Q: The target is a cysteine proteinase inhibitor from the fern family Pteridaceae, possibly one domain of it.

Target sequence: MAALGGIVEQQNNQEFSNLAKFAVDEHNTRENKQLSFIQLVSSKKQVVSGILYHLIVEVESEGLKKLYEAKVLEKAWQNFKSLESFVPYHGGKRQ

Starting minibinder: SSEVSEETFELLKDAFRDAYEFFKAKGKTVEEAYAEMKKVYGPEYEEETRIIYEIFKAFDEEDQ

The two are predicted to dock like this:
């Protein structure tokens, strides 16, 4: 996916939290998992054909809090969103 | 301002073809499509959106 410019940090908001929830739900469906969304930790944007959101999401998995990096592509002009990746995040705190 | 190489511009054209075709199918002019993209990305991405406008113009020229 070709990017136009760099990744820019954003302030979290409800819209971005809803994208994070979408990412967790989509991941659970695709991978037959039951991660529980806790909160959006950080949000970054990248210009592509649409906006590629880089979201750090906190979830509960098997009784433990964990961080994931979700990449969500949104093409707002056509009401489209898609989970592009959902992987463990190692740059934040874990317990 | 950043410079975009010819190779990079062609890669971006491929990436933005779907957006161009979507607006064309809706009967939008390149100017109207550019206005929509400015709304999507906001003022912090004005330079990037201008490059997208150049991409849409390039596609429109090909269609004529």
């Amino acid at each position: 996916m070709a990017a136009l410019g760099g990744i820019v940090e954003q302030q979290n908001n409800q819209e971005f939290s809803n994208l994070a929830k979408f990412a967790v739900d989509e991941h659970n469906t695709r991978e037959n998992k039951q991660l529980s969304f806790i909160q959006l930790v950080s949000s970054k944007k990248q210009v592509v054909s649409g906006i590629l959101y880089h979201l750090i999401v906190e979830v509960e998995s098997e009784g433990l809090k964990k961080l994931y990096e979700a990449k969500v592509l949104e093409k707002a002009w056509q009401n489209f969103k898609s989970l592009e990746s959902f992987v463990p995040y190692h740059g934040g705190k874990r317990q | 301002s950043s410079e975009v190489s010819e190779e990079t511009f062609e890669l971006l054209k491929d990436a933005f073809r779907d957006a161009y075709e979507f607006f064309k199918a809706k009967g939008k002019t390149v100017e109207e499509a550019y206005a929509e993209m400015k709304k999507v990305y906001g003022p912090e991405y004005e330079e990037e959106t201008r490059i997208i406008y150049e991409i849409f113009k390039a596609f429109d020229e090909e269609d004529q």

Where does the binder sit?

A: Its three helices meet the target's N-terminal L4, the stretch from V47 to I51, and the region around W77. Every structure and outcome here comes from computation rather than experiment. Each round alters the best binder so far, the parent sequence.

Q: The first round is E to K at position 36, V to A at 40 and I to A at 51. Binder E36 has no stable partner, V40 rests on target A76 and W77, and I51 on target L4. What's the effect on binding?

A: Strongly negative, by prediction. Both alanines only graze the target. Lost hydrophobic packing probably outweighs new contacts elsewhere, including a salt bridge from binder E44 to target K45.

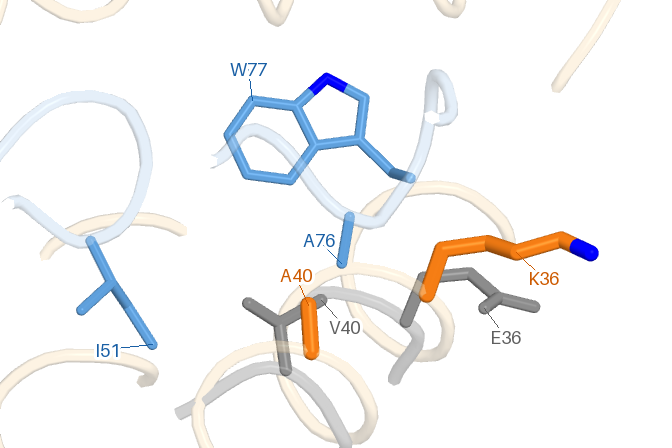
V to A at 40 and E to K at 36 near target I51, A76 and W77, with old side chains gray, new ones orange and target residues blue. These views use one predicted model apiece and draw its polar contacts as dashes; a bond that most other predictions lack is treated as absent in the text.

Q: Take F to W at position 16, Y to F at 45 and F to H at 59. F16 contacts target V48 and S49, Y45 meets target V47, and F59 has no regular contact. Good idea or bad?

A: Bad; predicted binding drops steeply. No reliable complex emerges, so contacts cannot show which substitution is responsible.

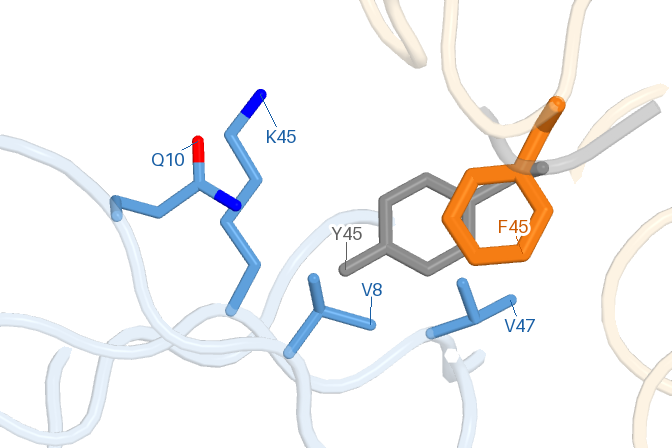
Y to F at 45, beside target V8, K45 and V47.

Q: Binder Y41 lies against target V47, G50 and I51 and hydrogen-bonds to the V48 and G50 backbone, while I52 touches target L4. With Y to W at position 41 and I to F at 52, is binding tightened or loosened?

A: Greatly loosened, by the look of the prediction, and the binder's placement becomes uncertain. Both side chains grow, so crowding is possible.

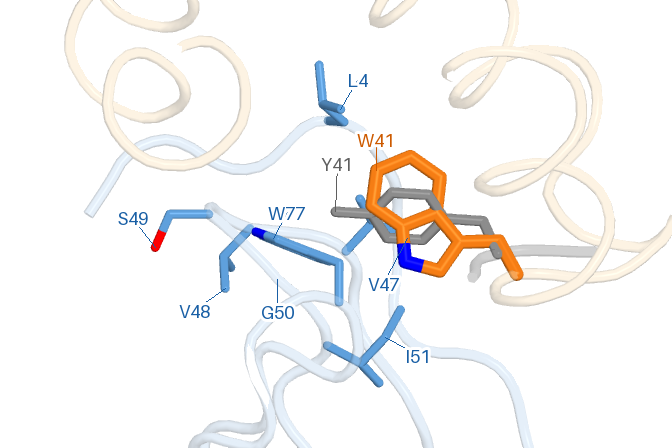
Y to W at 41, beside target V47 through I51.

Q: Would L to F at position 12, D to R at 18 and Y to I at 45 raise or lower binding? L12 covers target L4, D18 bonds with target S49 and K75, and Y45 touches target V47.

A: Lower it considerably, the prediction says, with no dependable arrangement. Arginine may be repelled by target K75 where aspartate forms a salt bridge, though its effect isn't isolated.

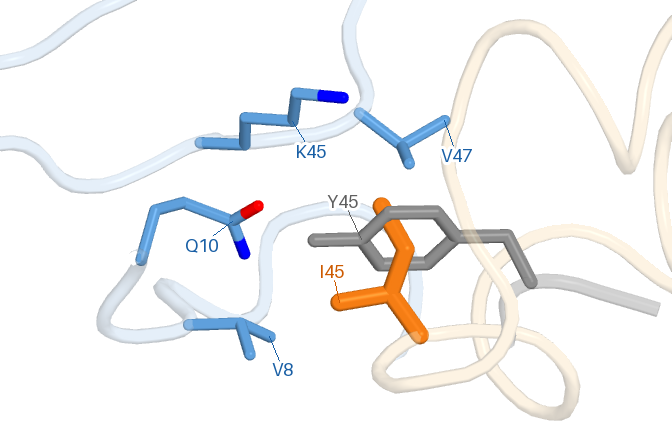
Y to I at 45, near target V8, K45 and V47.

Q: Binder L11 grazes target A2, while E48 and I51 sit on target L4, E48 also reaching target V47. Are L to F at position 11, E to P at 48 and I to V at 51 bad news?

A: Yes, modelled binding suffers badly, and the binder finds no clear seat. Proline lacks a backbone NH and could distort the third helix.

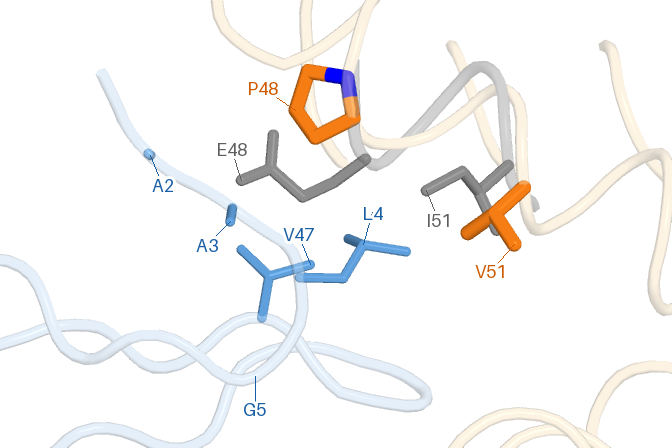
E to P at 48 and I to V at 51, near target L4 and V47.

Q: Would L to S at position 12, F to Q at 22 and V to I at 40 be a gain or a loss? On the target, L12 meets L4, F22 meets W77 and Q78, and V40 meets A76 and W77.

A: A large predicted loss, with no trustworthy complex. Polar serine and glutamine probably cover target L4 and W77 poorly.

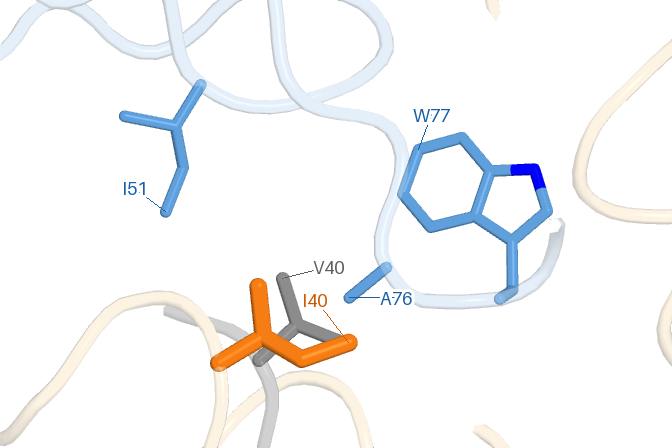
V to I at 40, beside target I51, A76 and W77.

Q: What's the effect of A to S at position 15, F to I at 16 and A to K at 19? The A15 backbone hydrogen-bonds to target S49, F16 touches target V48 and S49, and A19 abuts target W77.

A: Very negative for predicted binding, and the docking is unresolved. A long, charged lysine may not fit where alanine meets the tryptophan.

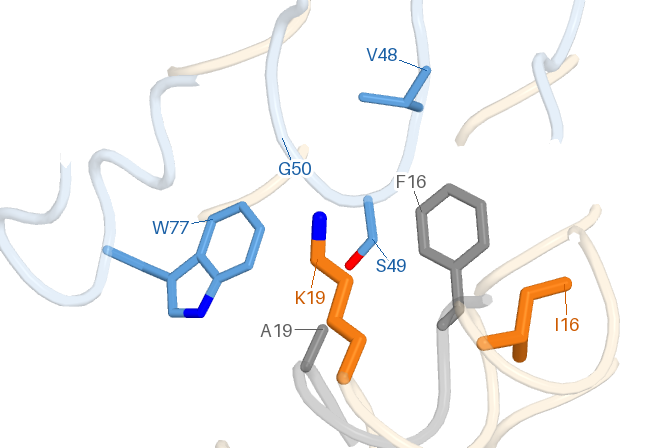
A to K at 19 and F to I at 16, overlaid on the parent's pose near target V48, S49 and W77.

Q: At those same contacts, how about F to T at position 16 and A to M at 19: good idea or bad?

A: Bad; computed binding falls sharply, again without a settled placement. Threonine may leave a gap over target V48, or methionine may crowd target W77.

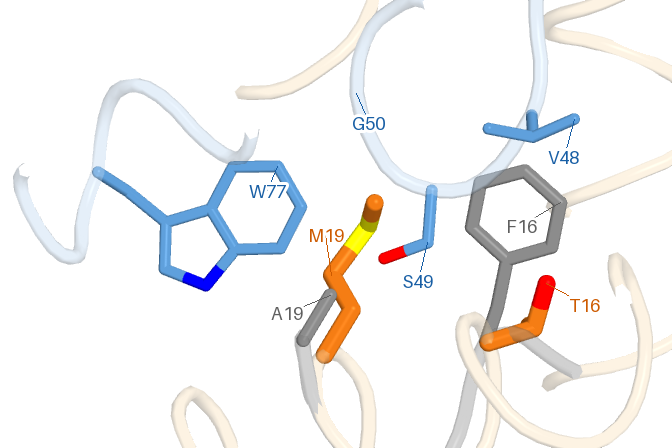
A to M at 19 and F to T at 16, near target V48, S49 and W77.

Q: Binder F22 leans on target W77 and Q78, and Y41 grips the target's V47 to I51 stretch. Do F to Y at position 22 and Y to M at 41 tighten or loosen binding?

A: They loosen it markedly, as modelled. Y22 keeps its packing and adds a hydrogen bond to the target W77 backbone. M41 still touches target V47 and I51 but loses the tyrosine's hydrogen bonds. Those contacts don't settle which substitution is costly.

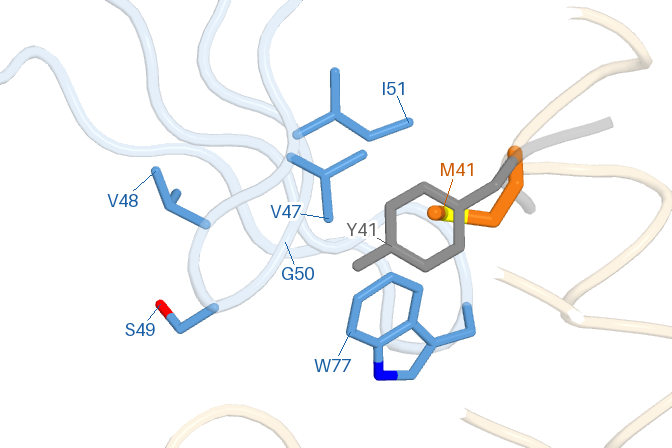
Y to M at 41, beside target V47 through I51.

Q: Binder S2 has no lasting contact, and L11 only brushes target A2. Would S to L at position 2 and L to E at 11 raise or lower binding?

A: Raise it, according to the prediction, so both enter the parent sequence. L2 just reaches target L4, and E11 still skims target A2. Such light contacts explain little, though glutamate may suit an exposed helix face better than leucine.

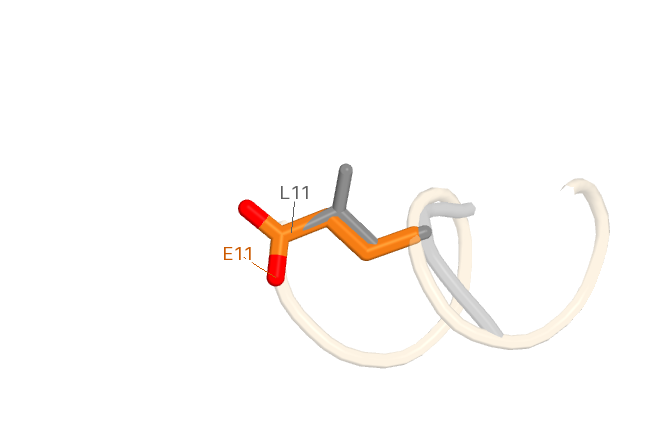
L to E at 11, with no target residue near enough to draw.

Q: Are L to M at position 2, F to N at 16 and V to S at 40 bad news? L2 brushes target L4, F16 covers target V48 and S49, and V40 touches target W77.

A: Yes, expected binding suffers heavily, and no convincing complex forms. Turning positions 16 and 40 smaller and polar probably strips away hydrophobic packing.

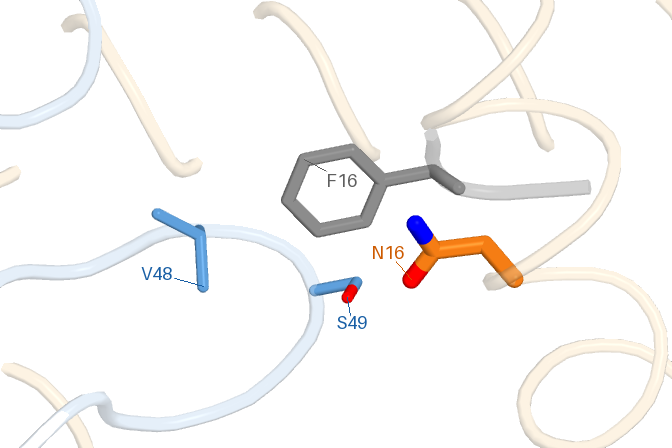
F to N at 16, beside target V48 and S49.

Q: Consider F to W at position 16, D to E at 18 and Y to F at 45. On the target, F16 contacts V48 and S49, D18 bonds with S49 and K75, and Y45 now meets V8 and V47. Gain or loss?

A: A predicted gain, and all three join the parent sequence. W16 extends to target W77, and F45 adds target K45. E18 keeps the salt bridge to target K75 but drops the bond to S49. The larger indole plausibly helps by spanning two target loops. The same substitutions at 16 and 45 fare poorly in round two, so context matters: that variant has H59 and lacks L2, E11 and E18.

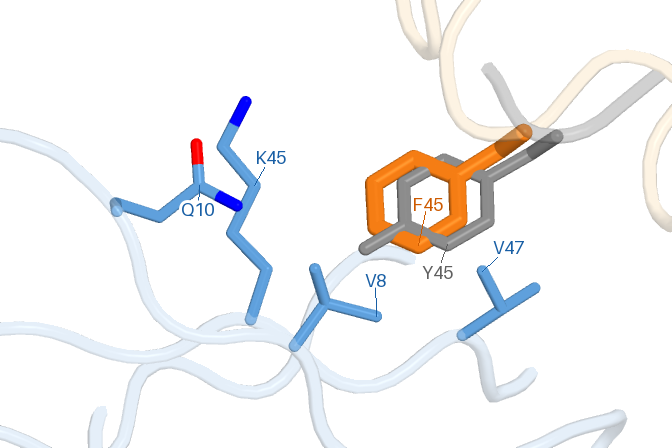
Y to F at 45, among target V8, Q10, K45 and V47.

Q: What's the effect of W to H at position 16, F to L at 22 and Y to L at 41? All three old rings touch target W77, and W16 and Y41 also contact the loop around target V48.

A: Severely negative in the prediction, leaving the binder's position in doubt. The smaller side chains probably fail to enclose those loops.

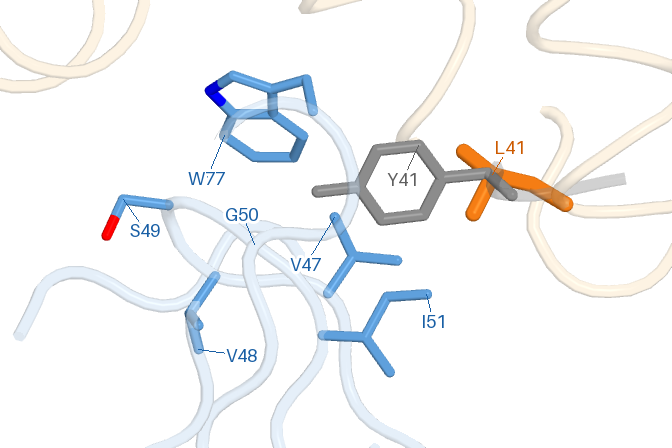
Y to L at 41, near target V47 through I51 and W77.

Q: Good idea or bad: W to N at position 16, F to Y at 23 and E to K at 48? W16 spans target V48, S49 and W77, F23 meets target W77, and E48 lies on target L4 and V47.

A: Bad; predicted affinity plunges. Losing the indole is a plausible cause, but there is no reliable structure to check.

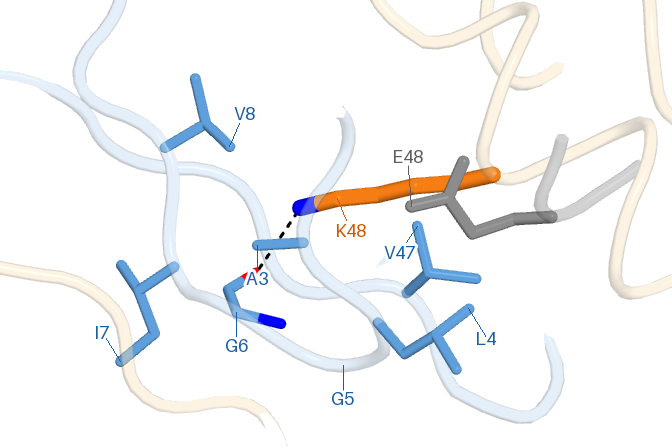
E to K at 48, near target L4, G5 and V47.

Q: Binder E18 pairs with target K75, and I51 rests on target L4. With E to A at position 18 and I to A at 51, is binding tightened or loosened?

A: Much loosened, as computed. Neither alanine holds a target contact, and binder M37 comes off target W77. A methyl group seems too short for either job and cannot form a salt bridge.

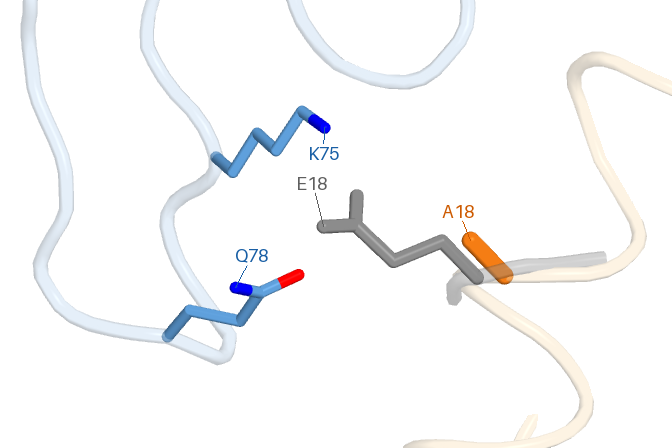
E to A at 18, near target K75 and Q78.

Q: Would V to M at position 4 and W to N at 16 raise or lower binding? Binder V4 skims target L4, and W16 bridges target V48, S49 and W77.

A: The expectation is far lower binding. M4 has no stable contact, and N16 only brushes target L4, V48 and S49. Binder L2 and V40 also lose their packing on target L4 and W77, respectively. The missing ring is the likelier cause.

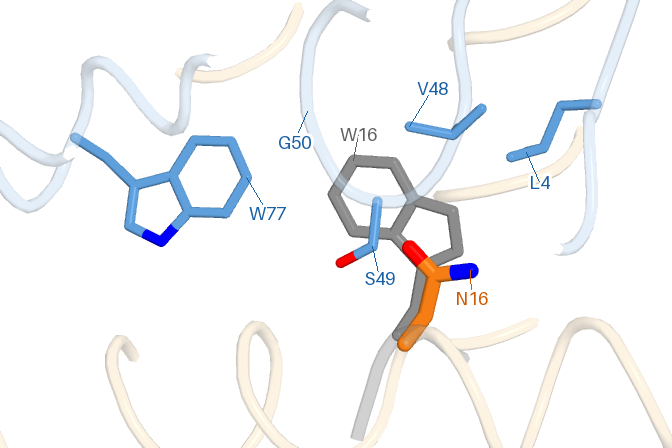
W to N at 16, near target V48, S49 and W77.

Q: Are E to I at position 36, Y to M at 41 and D to E at 60 bad news? E36 grazes target W77, and D60 has no regular partner. Y41 touches target V47, G50, I51 and W77 and hydrogen-bonds to the target backbone.

A: No, good news: predicted binding rises, and the parent sequence takes all three. I36 still only grazes target W77, E60 stays clear, and M41 rests on target V47 and I51. Binder W16 gains a hydrogen bond to the target V48 backbone and contact with G50, while F45 reaches target I51. Binder A15 and V40 release target S49 and W77, respectively. W16 and F45, both absent in round nine, may compensate for the tyrosine, although the accompanying substitutions differ too.

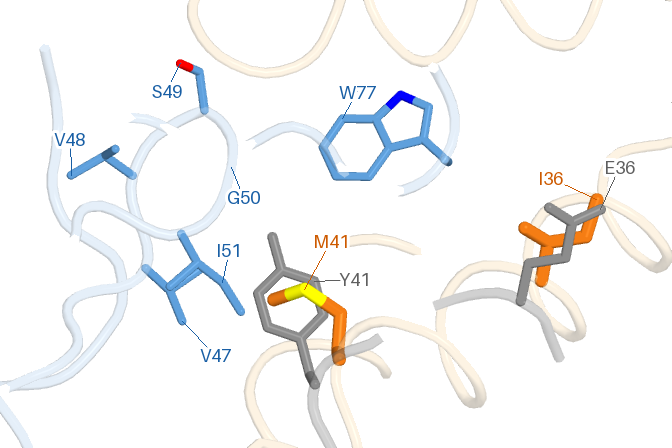
Y to M at 41 and E to I at 36, near target V47, I51 and W77.

Q: Would W to L at position 16, E to M at 48 and I to V at 51 be a gain or a loss? W16 holds target V48 through G50 and W77, E48 touches target L4 and V47, and I51 touches target L4.

A: A heavy predicted loss, with no well-defined complex. Leucine can supply neither the indole's breadth nor its hydrogen bond, which may be part of the reason.

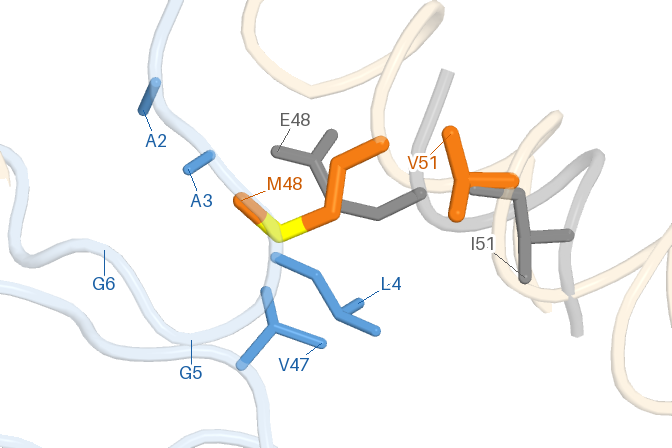
E to M at 48 and I to V at 51, near target L4 and V47.

Q: Which design comes out best?

A: The one from round seventeen, predicted to be far better than the start: SLEVSEETFEELKDAWREAYEFFKAKGKTVEEAYAIMKKVMGPEFEEETRIIYEIFKAFEEEDQ

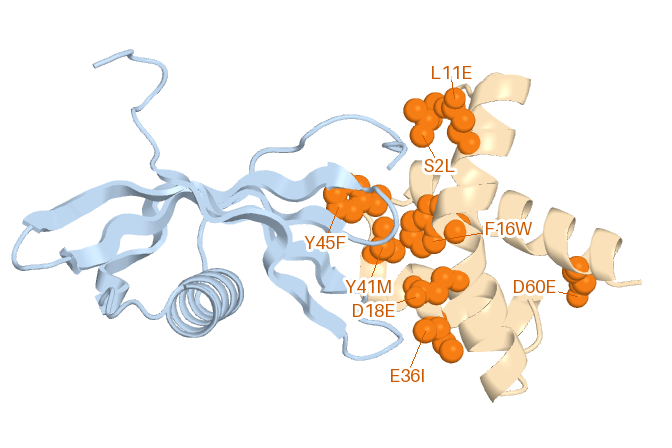
The final complex, with the target pale blue, the binder pale orange and side chains that differ from the start as orange spheres.

Q: What does this target want from a binder?

A: The predictions favor a hydrophobic enclosure for target W77, built from binder W16, F22, F23, M37 and a small A19. Tryptophan at 16 also grips the target's V48 loop, and with it present, binder M41 and F45 suit target V47 and I51. Target L4 is best covered by the binder's aliphatic L2, L12, I51 and I52, with E48 alongside. Acidic binder residues at 18 and 44 pair with target K75 and K45.

They disfavor variants that shrink position 16, enlarge 19, trim 40 or 51, or remove the ring at 22 or the acid at 18. These substitutions all come in groups, so each preference is an inference, and one that fares poorly in one combination can do well in another.